Biochemist: The target is a DUF6973 domain-containing protein from Aequorivita, with this sequence: MKILSRIWDLEFSKIWRLVWIGIKHPFLVMPTNKATIQTMQICDRIYGDEHHGDGKANAFRHALWNILIAQRVLKIVKTEEKAISWTEEITSLHEVLMPNPPLEKEMDLHNNEMGRKYFPELEEASKEEIIHFLMKEIKNAVQIKKEGDTENFKDVMVYMDK

The starting minibinder is: MKKKVARFAEDVKEVLKEFKEFSKGGGISKEELQMIMGNVAALLNMFVPMDKNTEEVKEIKEELKEIMKELDDE

Predicted starting complex, target first:
């Protein structure tokens, strides 16, 4: 009963989701980690430290992250639906675990979703093609200023006033 | 900040310790337990690059290393 009472605590439930993911999908963790490393390497090269802020470079990083996770995981789970579902689960858990202000979370969740929306047409794309695609799409990104703003911009990436 | 990191690290330690005790009666092999614990550690370390590279995040990573060592030595 100790574990069950601790699971209902929001802080402990977040950590137990990691344990559950490690049990449920043991072979998806390494491809996800490799996609994460590659995302950081690409963004460091293109944007330097800018992508750690709240501007367009951060939006680019989150979309790219989701595309690269889904692309690598697709080779294991074999269906687009499963690759997207895993990608959503793990990137959403990251936002739940890390303490960020509400508008930053909304922005990051939105841009994660945009990456997953782009993924079906990029399944077979090279990293260069994915980068080119996102550099084109980021030109259409819109600024948000308050919670709820992302509901108005479902087809573009978003960034905060930085 | 240091309180937030200490609380998080203690919560991780408690959950992993309780899972380890639960697994002793549950038919999970030593190899399976090591894989699951390793995957949890990998997931946590993966989140560091996607966020700000703060001293808090570095401390979480180091605390996770120590937690894994303590559980293996038990």
């Amino acid at each position: 009963m100790k574990i069950l009472s601790r699971i209902w605590d929001l802080e402990f439930s977040k950590i137990w989701r990691l344990v559950w993911i490690g049990i449920k999908h043991p072979f998806l963790v390494m491809p996800t980690n490799k996609a994460t490393i590659q995302t950081m390497q690409i963004c460091d090269r293109i944007y330097g430290d800018e992508h750690h802020g709240d501007g367009k470079a951060n939006a680019f990083r989150h979309a790219l992250w989701n595309i690269l996770i889904a692309q690598r995981v697709l080779k294991i789970v074999k269906t687009e639906e499963k690759a997207i579902s895993w990608t959503e689960e793990i990137t959403s858990l990251h936002e739940v675990l890390m303490p960020n202000p509400p508008l930053e979370k909304e922005m990051d969740l939105h841009n994660n979703e945009m990456g997953r929306k782009y993924f079906p047409e990029l399944e077979e794309a090279s990293k260069e093609e994915i980068i080119h695609f996102l550099m084109k799409e980021i030109k259409n990104a819109v600024q948000i200023k308050k919670e709820g703003d992302t509901e108005n911009f479902k087809d573009v990436m978003v960034y905060m006033d930085k | 900040m240091k309180k937030k990191v200490a609380r998080f690290a203690e919560d991780v330690k408690e959950v992993l310790k309780e899972f380890k005790e639960f697994s002793k009666g549950g038919g999970i092999s030593k190899e399976e337990l090591q894989m699951i614990m390793g995957n949890v550690a990998a997931l946590l370390n993966m989140f560091v690059p996607m966020d700000k590279n703060t001293e808090e995040v570095k401390e979480i990573k180091e605390e996770l290393k120590e937690i894994m060592k303590e559980l293996d030595d038990e």

Structural biologist: Every structure and binding outcome here is a computed prediction, not a measurement.

Biochemist: What does P49R do in the binder's second helix?

Structural biologist: It is expected to help. Pro49 only grazes the target's Met40 and His52, whereas arginine's long side chain rests against Met40. Replacing proline may also steady the helix. This becomes the working design.

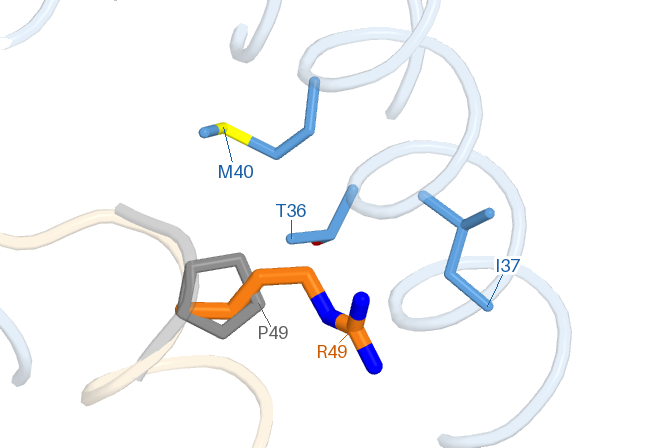
P49R beside target Thr36, Ile37 and Met40, with the old side chain gray, the new one orange and target residues blue. Throughout, dashed lines are the polar contacts of just the one model drawn; the text counts only contacts that most of the models share.

Biochemist: And F19I in the first helix, with D51A in the loop after the second?

Structural biologist: The pair scores above the working design and is carried forward. Ile19 keeps phenylalanine's contacts with target Trp16 and Val19 but gives up Ile23. Ala51 lies against target Met98 as aspartate did, perhaps more comfortably without a charge. Binder Asn39 also gains a hydrogen bond to the backbone of target Gly22. Neither mutation can take sole credit.

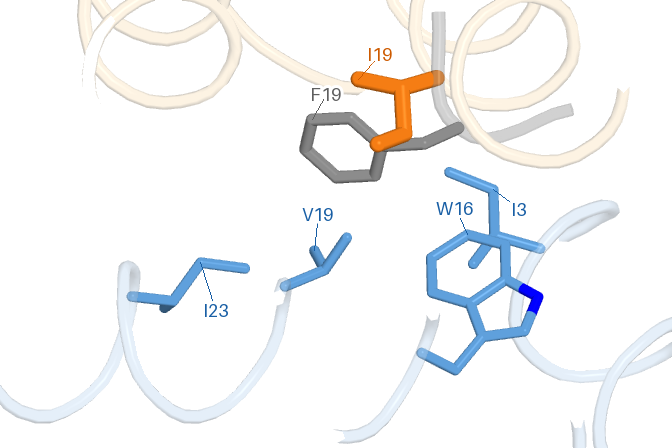
F19I with target Ile3, Trp16, Val19 and Ile23.

Biochemist: What about E18I in the first helix?

Structural biologist: It scores level, so Glu18 stays. Both side chains touch target Trp16, and a greasier one brings no evident advantage.

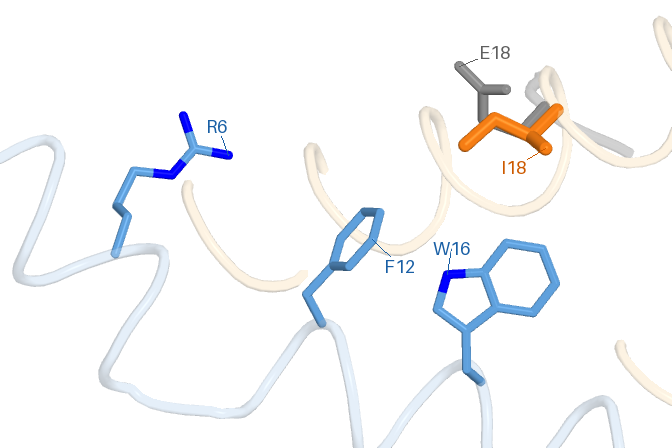
E18I with target Arg6, Phe12 and Trp16.

Biochemist: Suppose M46A in the second helix comes with N53D in the loop.

Structural biologist: No real change is expected, and neither is kept. Met46 covers target Thr32, Asn33 and Thr36, while alanine reaches only Thr36. Asp53 retains just a trace of asparagine's contact with target His52. Those lost contacts seem dispensable.

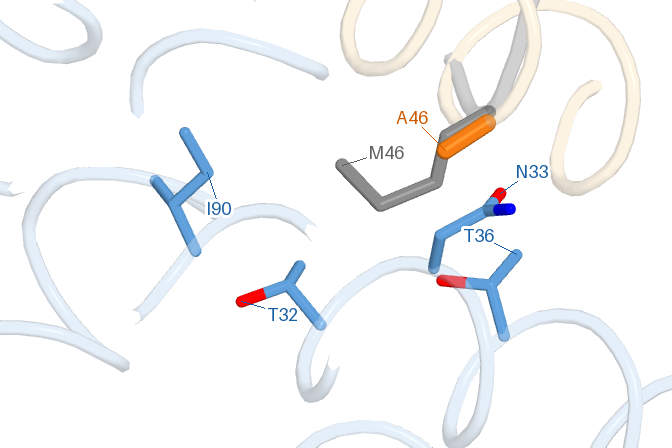
M46A with target Thr32, Asn33, Thr36 and Ile90.

Biochemist: How does F8V in the first helix fare with M50S at the end of the second?

Structural biologist: That variant scores far below the working design. Binder Phe8 normally meets target Ile15, and Met50 nestles among target Arg61, His62, Trp65 and His94. With both shortened, the binder has no reliable predicted placement. Lost hydrophobic bulk is a plausible cause, though I can't apportion it.

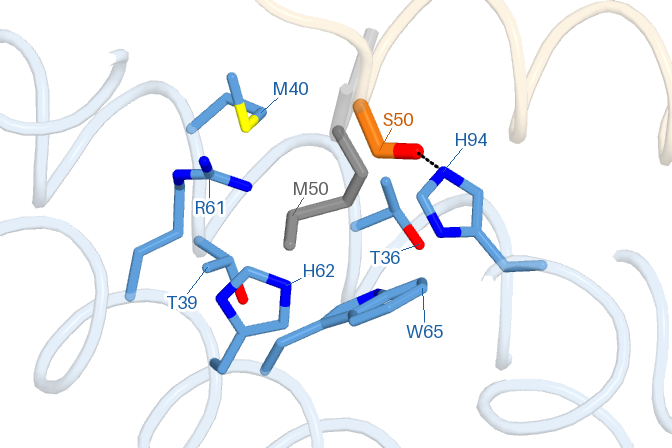
M50S with target residues including Arg61, His62, Trp65 and His94.

Biochemist: What happens with E18R and, in the second helix, L43V?

Structural biologist: Together they are expected to hurt. Arg18 still touches target Trp16. Val43 keeps leucine's contacts with target Leu18 and Val29 but falls short of Ile90. I suspect the shorter side chain, although the charge reversal could contribute.

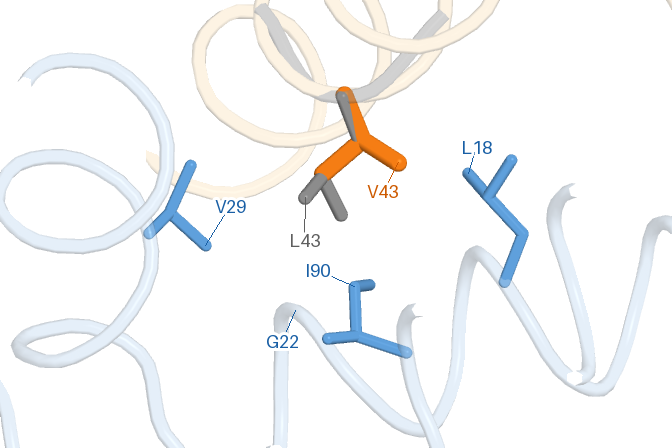
L43V with target Leu18, Gly22, Val29 and Ile90.

Biochemist: And N53D alone?

Structural biologist: It scores about the same and isn't adopted. Aspartate loses steady contact with target His52, again suggesting that this contact matters little.

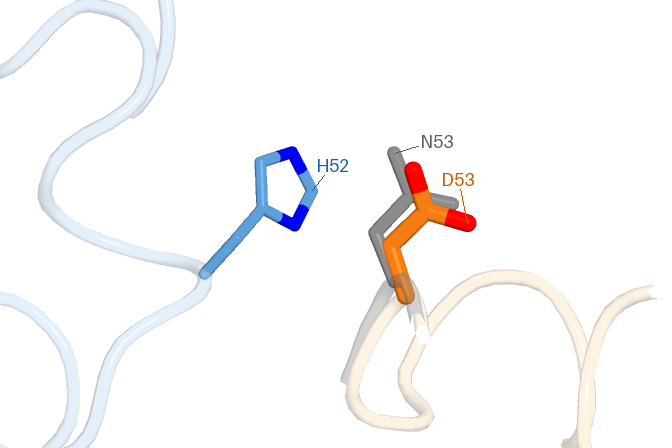
N53D with target His52.

Biochemist: What does V15F do in the first helix?

Structural biologist: It is expected to hurt badly. Binder Val15 sits against target Ile15 and Trp16. Phenylalanine also reaches target Phe12 and Val19, but binder Ile19 loses both Trp16 and Val19. The ring probably props the neighbouring turn away from the target, so extra contacts at one position need not mean a better fit.

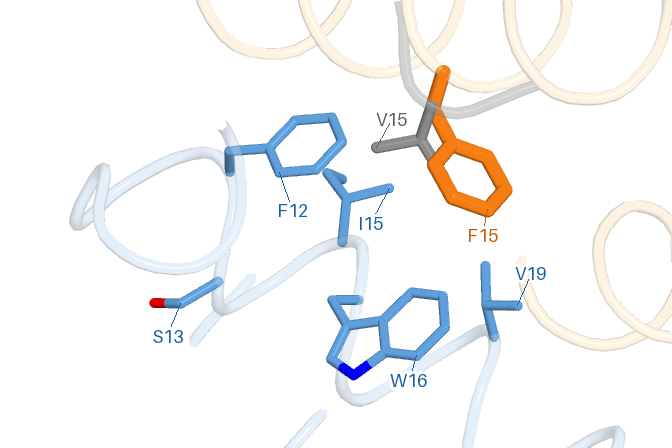
V15F with target Phe12, Ser13, Ile15, Trp16 and Val19.

Biochemist: How about V15A with E18P?

Structural biologist: This scores below the working design. Ala15 still touches target Ile15 and Trp16, but Pro18 has no stable partner, and binder Ile19 again loses its contacts. Proline may distort the helix, or alanine may underfill the site.

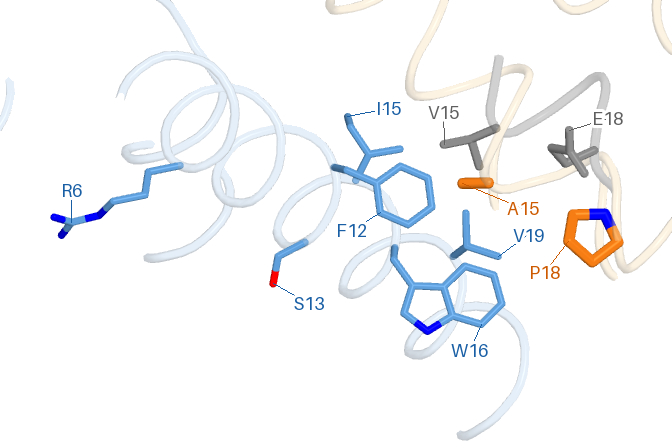
V15A and E18P with target residues including Phe12, Ile15, Trp16 and Val19.

Biochemist: And M46A paired with E56Y in the third helix?

Structural biologist: That is expected to hurt. Ala46 again keeps only target Thr36, and Tyr56 meets target Pro99 as glutamate does. Binder Phe8, Phe47 and Arg49 lose target Ile15, Met98 and Met40, respectively. Since M46A was tolerated earlier, suspicion falls on the tyrosine or the combination.

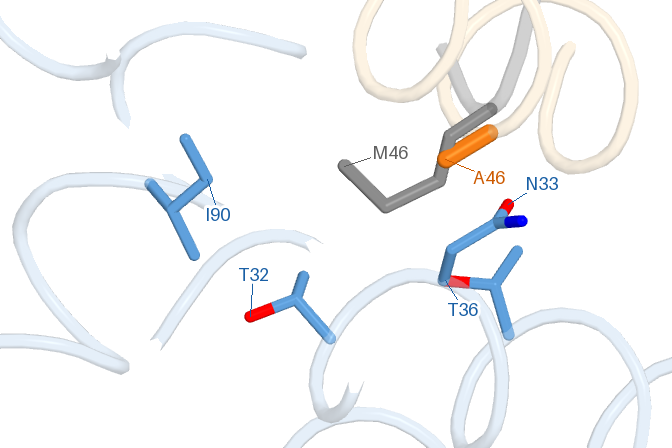
M46A with target Thr32, Asn33, Thr36 and Ile90.

Biochemist: What of M35E and I36A, early in the second helix?

Structural biologist: They score below the working design. Methionine lies against target Pro26, which glutamate hardly reaches, and Ala36 offers target Ile23 less surface than isoleucine does. This patch seems to prefer substantial nonpolar side chains.

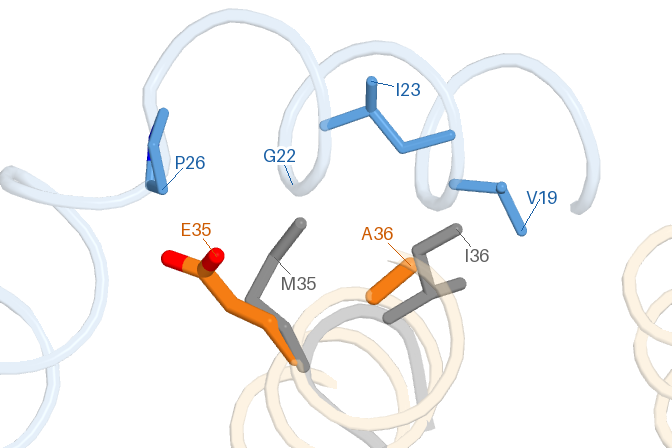
M35E and I36A with target Val19, Gly22, Ile23 and Pro26.

Biochemist: What if V12T and I19T go into the first helix?

Structural biologist: They are expected to hurt. Binder Val12's contact with target Ile15 fades, as do Ile19's with target Trp16 and Val19. Threonine is branched like both, but its hydroxyl probably suits this greasy surface poorly.

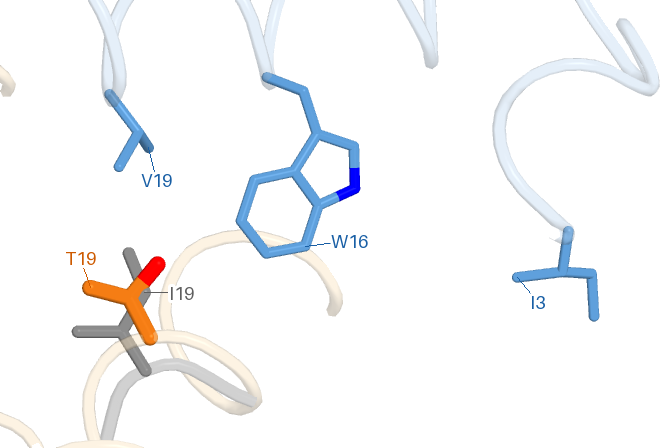
I19T with target Ile3, Trp16 and Val19.

Biochemist: And F8Y with L44F in the second helix?

Structural biologist: The variant scores far below the working design. Tyr8 still meets target Ile15, and Phe44 still meets target Leu18, so the contacts don't explain so large a drop. The added hydroxyl or the bulkier ring may be hard to accommodate.

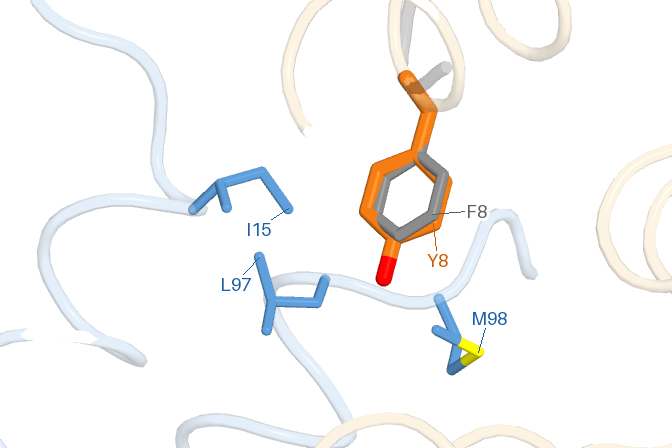
F8Y with target Ile15, Leu97 and Met98.

Biochemist: What comes of I19F with E56Q?

Structural biologist: The score is essentially unchanged, and the working design stands. Phe19 regains target Ile23, and Gln56 keeps target Pro99, while binder Asn39 loses its bond to target Gly22. Either hydrophobic residue seems acceptable at 19, which hints that D51A mattered in the earlier gain without proving it.

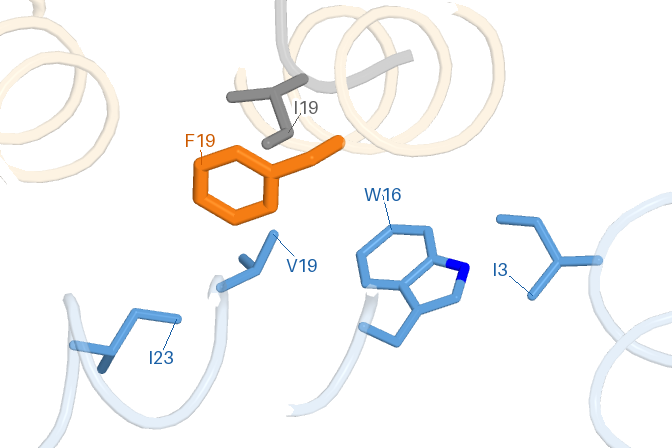
I19F with target Ile3, Trp16, Val19 and Ile23.

Biochemist: How does E18Y compare?

Structural biologist: It is expected to make little difference, so it isn't kept. Tyrosine reaches beyond target Trp16 to Met1 and Ile3, but covering more of the target's N-terminus apparently earns nothing.

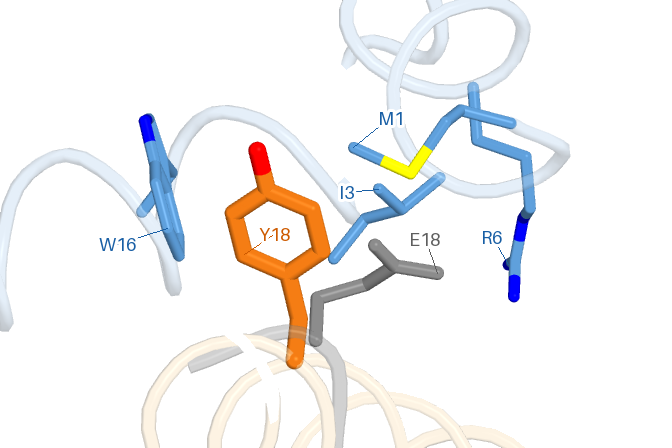
E18Y with target Met1, Ile3, Arg6 and Trp16.

Biochemist: What about M50P?

Structural biologist: It scores far below the working design. Proline keeps the backbone hydrogen bond to target Arg61, still touches Trp65 and His94, and adds Thr36, but no longer packs against Arg61 or His62. Its short ring probably fills the pocket poorly and may strain the helix end.

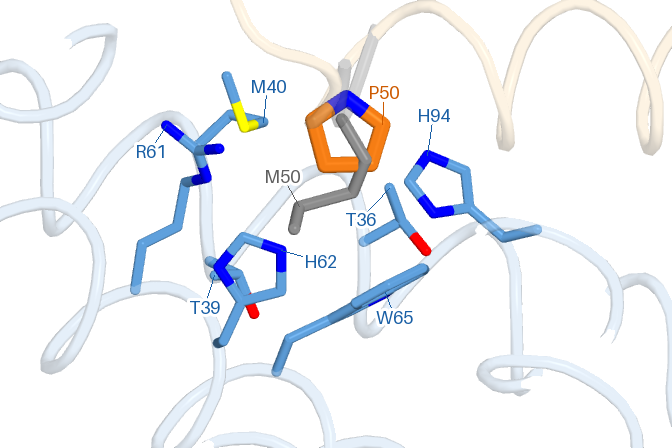
M50P with target residues including Thr36, Arg61, His62, Trp65 and His94.

Biochemist: And M50L?

Structural biologist: Leucine scores on a par with methionine, which stays. It also trades target His62 for Thr36, but keeps both the packing and the backbone bond with Arg61, along with Trp65 and His94. So His62 looks optional, provided a sizeable, helix-friendly hydrophobic residue fills the pocket.

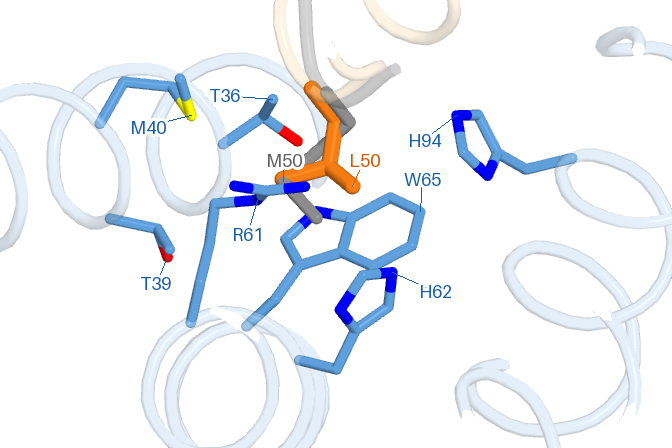
M50L with target residues including Thr36, Arg61, His62, Trp65 and His94.

Biochemist: What do V40A in the second helix and K52R in the loop do?

Structural biologist: They are expected to help, and both are kept. Ala40 only brushes target Leu18 and Val19, where valine rested on Val19. Lys52 forms salt bridges with target Asp54 and Glu104. Arginine bridges Asp54 and Asp108, hydrogen-bonds to Asn100 and lies against Asn100 and Glu104. Its broad guanidinium group plausibly suits this acidic patch, though its effect isn't separated from V40A's.

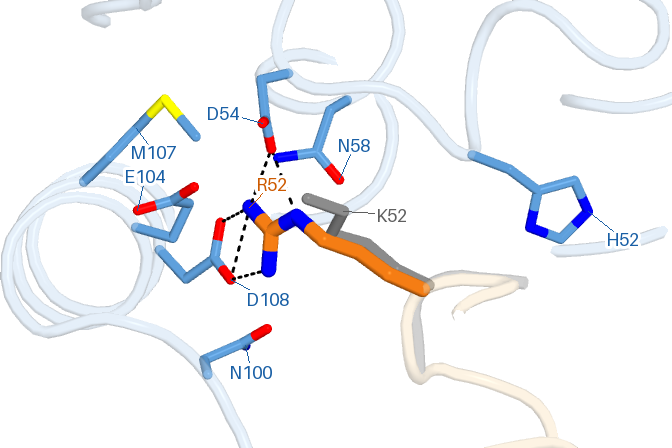
K52R with target residues including Asp54, Asn100, Glu104 and Asp108.

Biochemist: Which design is best overall?

Structural biologist: The one carrying F19I, V40A, P49R, D51A and K52R. It scores far above the start, with a confidently predicted interface.

Its sequence is: MKKKVARFAEDVKEVLKEIKEFSKGGGISKEELQMIMGNAAALLNMFVRMARNTEEVKEIKEELKEIMKELDDE

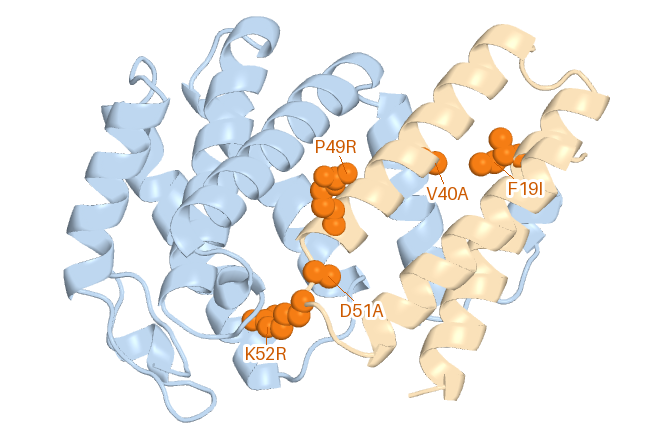
The final complex, with the target pale blue, the binder pale orange and side chains that differ from the start as orange spheres.

Biochemist: So what does this target want from a binder?

Structural biologist: The predictions favor two helices presenting well-fitted hydrophobic side chains. On the first, they favor Phe8, valines at 12 and 15, and isoleucine or phenylalanine at 19, along target Phe12, Ile15, Trp16, Val19 and Met98. On the second, Met35 and Ile36 cover target Pro26 and Ile23, while Leu43, Leu44 and Phe47 meet the patch around target Leu18 and Ile90. Asn39 bonds to the target's backbone, though neither it nor Phe47 is varied here. Position 50 needs something like methionine or leucine beside target Arg61, Trp65 and His94.

Around that core, the predictions favor arginine at 49 and, with evidence only from paired mutations, alanine at 51 and arginine at 52 facing target Asp54 and Asp108. Binder positions 18, 46 and 53 look more forgiving. Avoid a large ring at 15 and proline at 50, and be wary of making the hydrophobic contacts shorter, bulkier or more polar.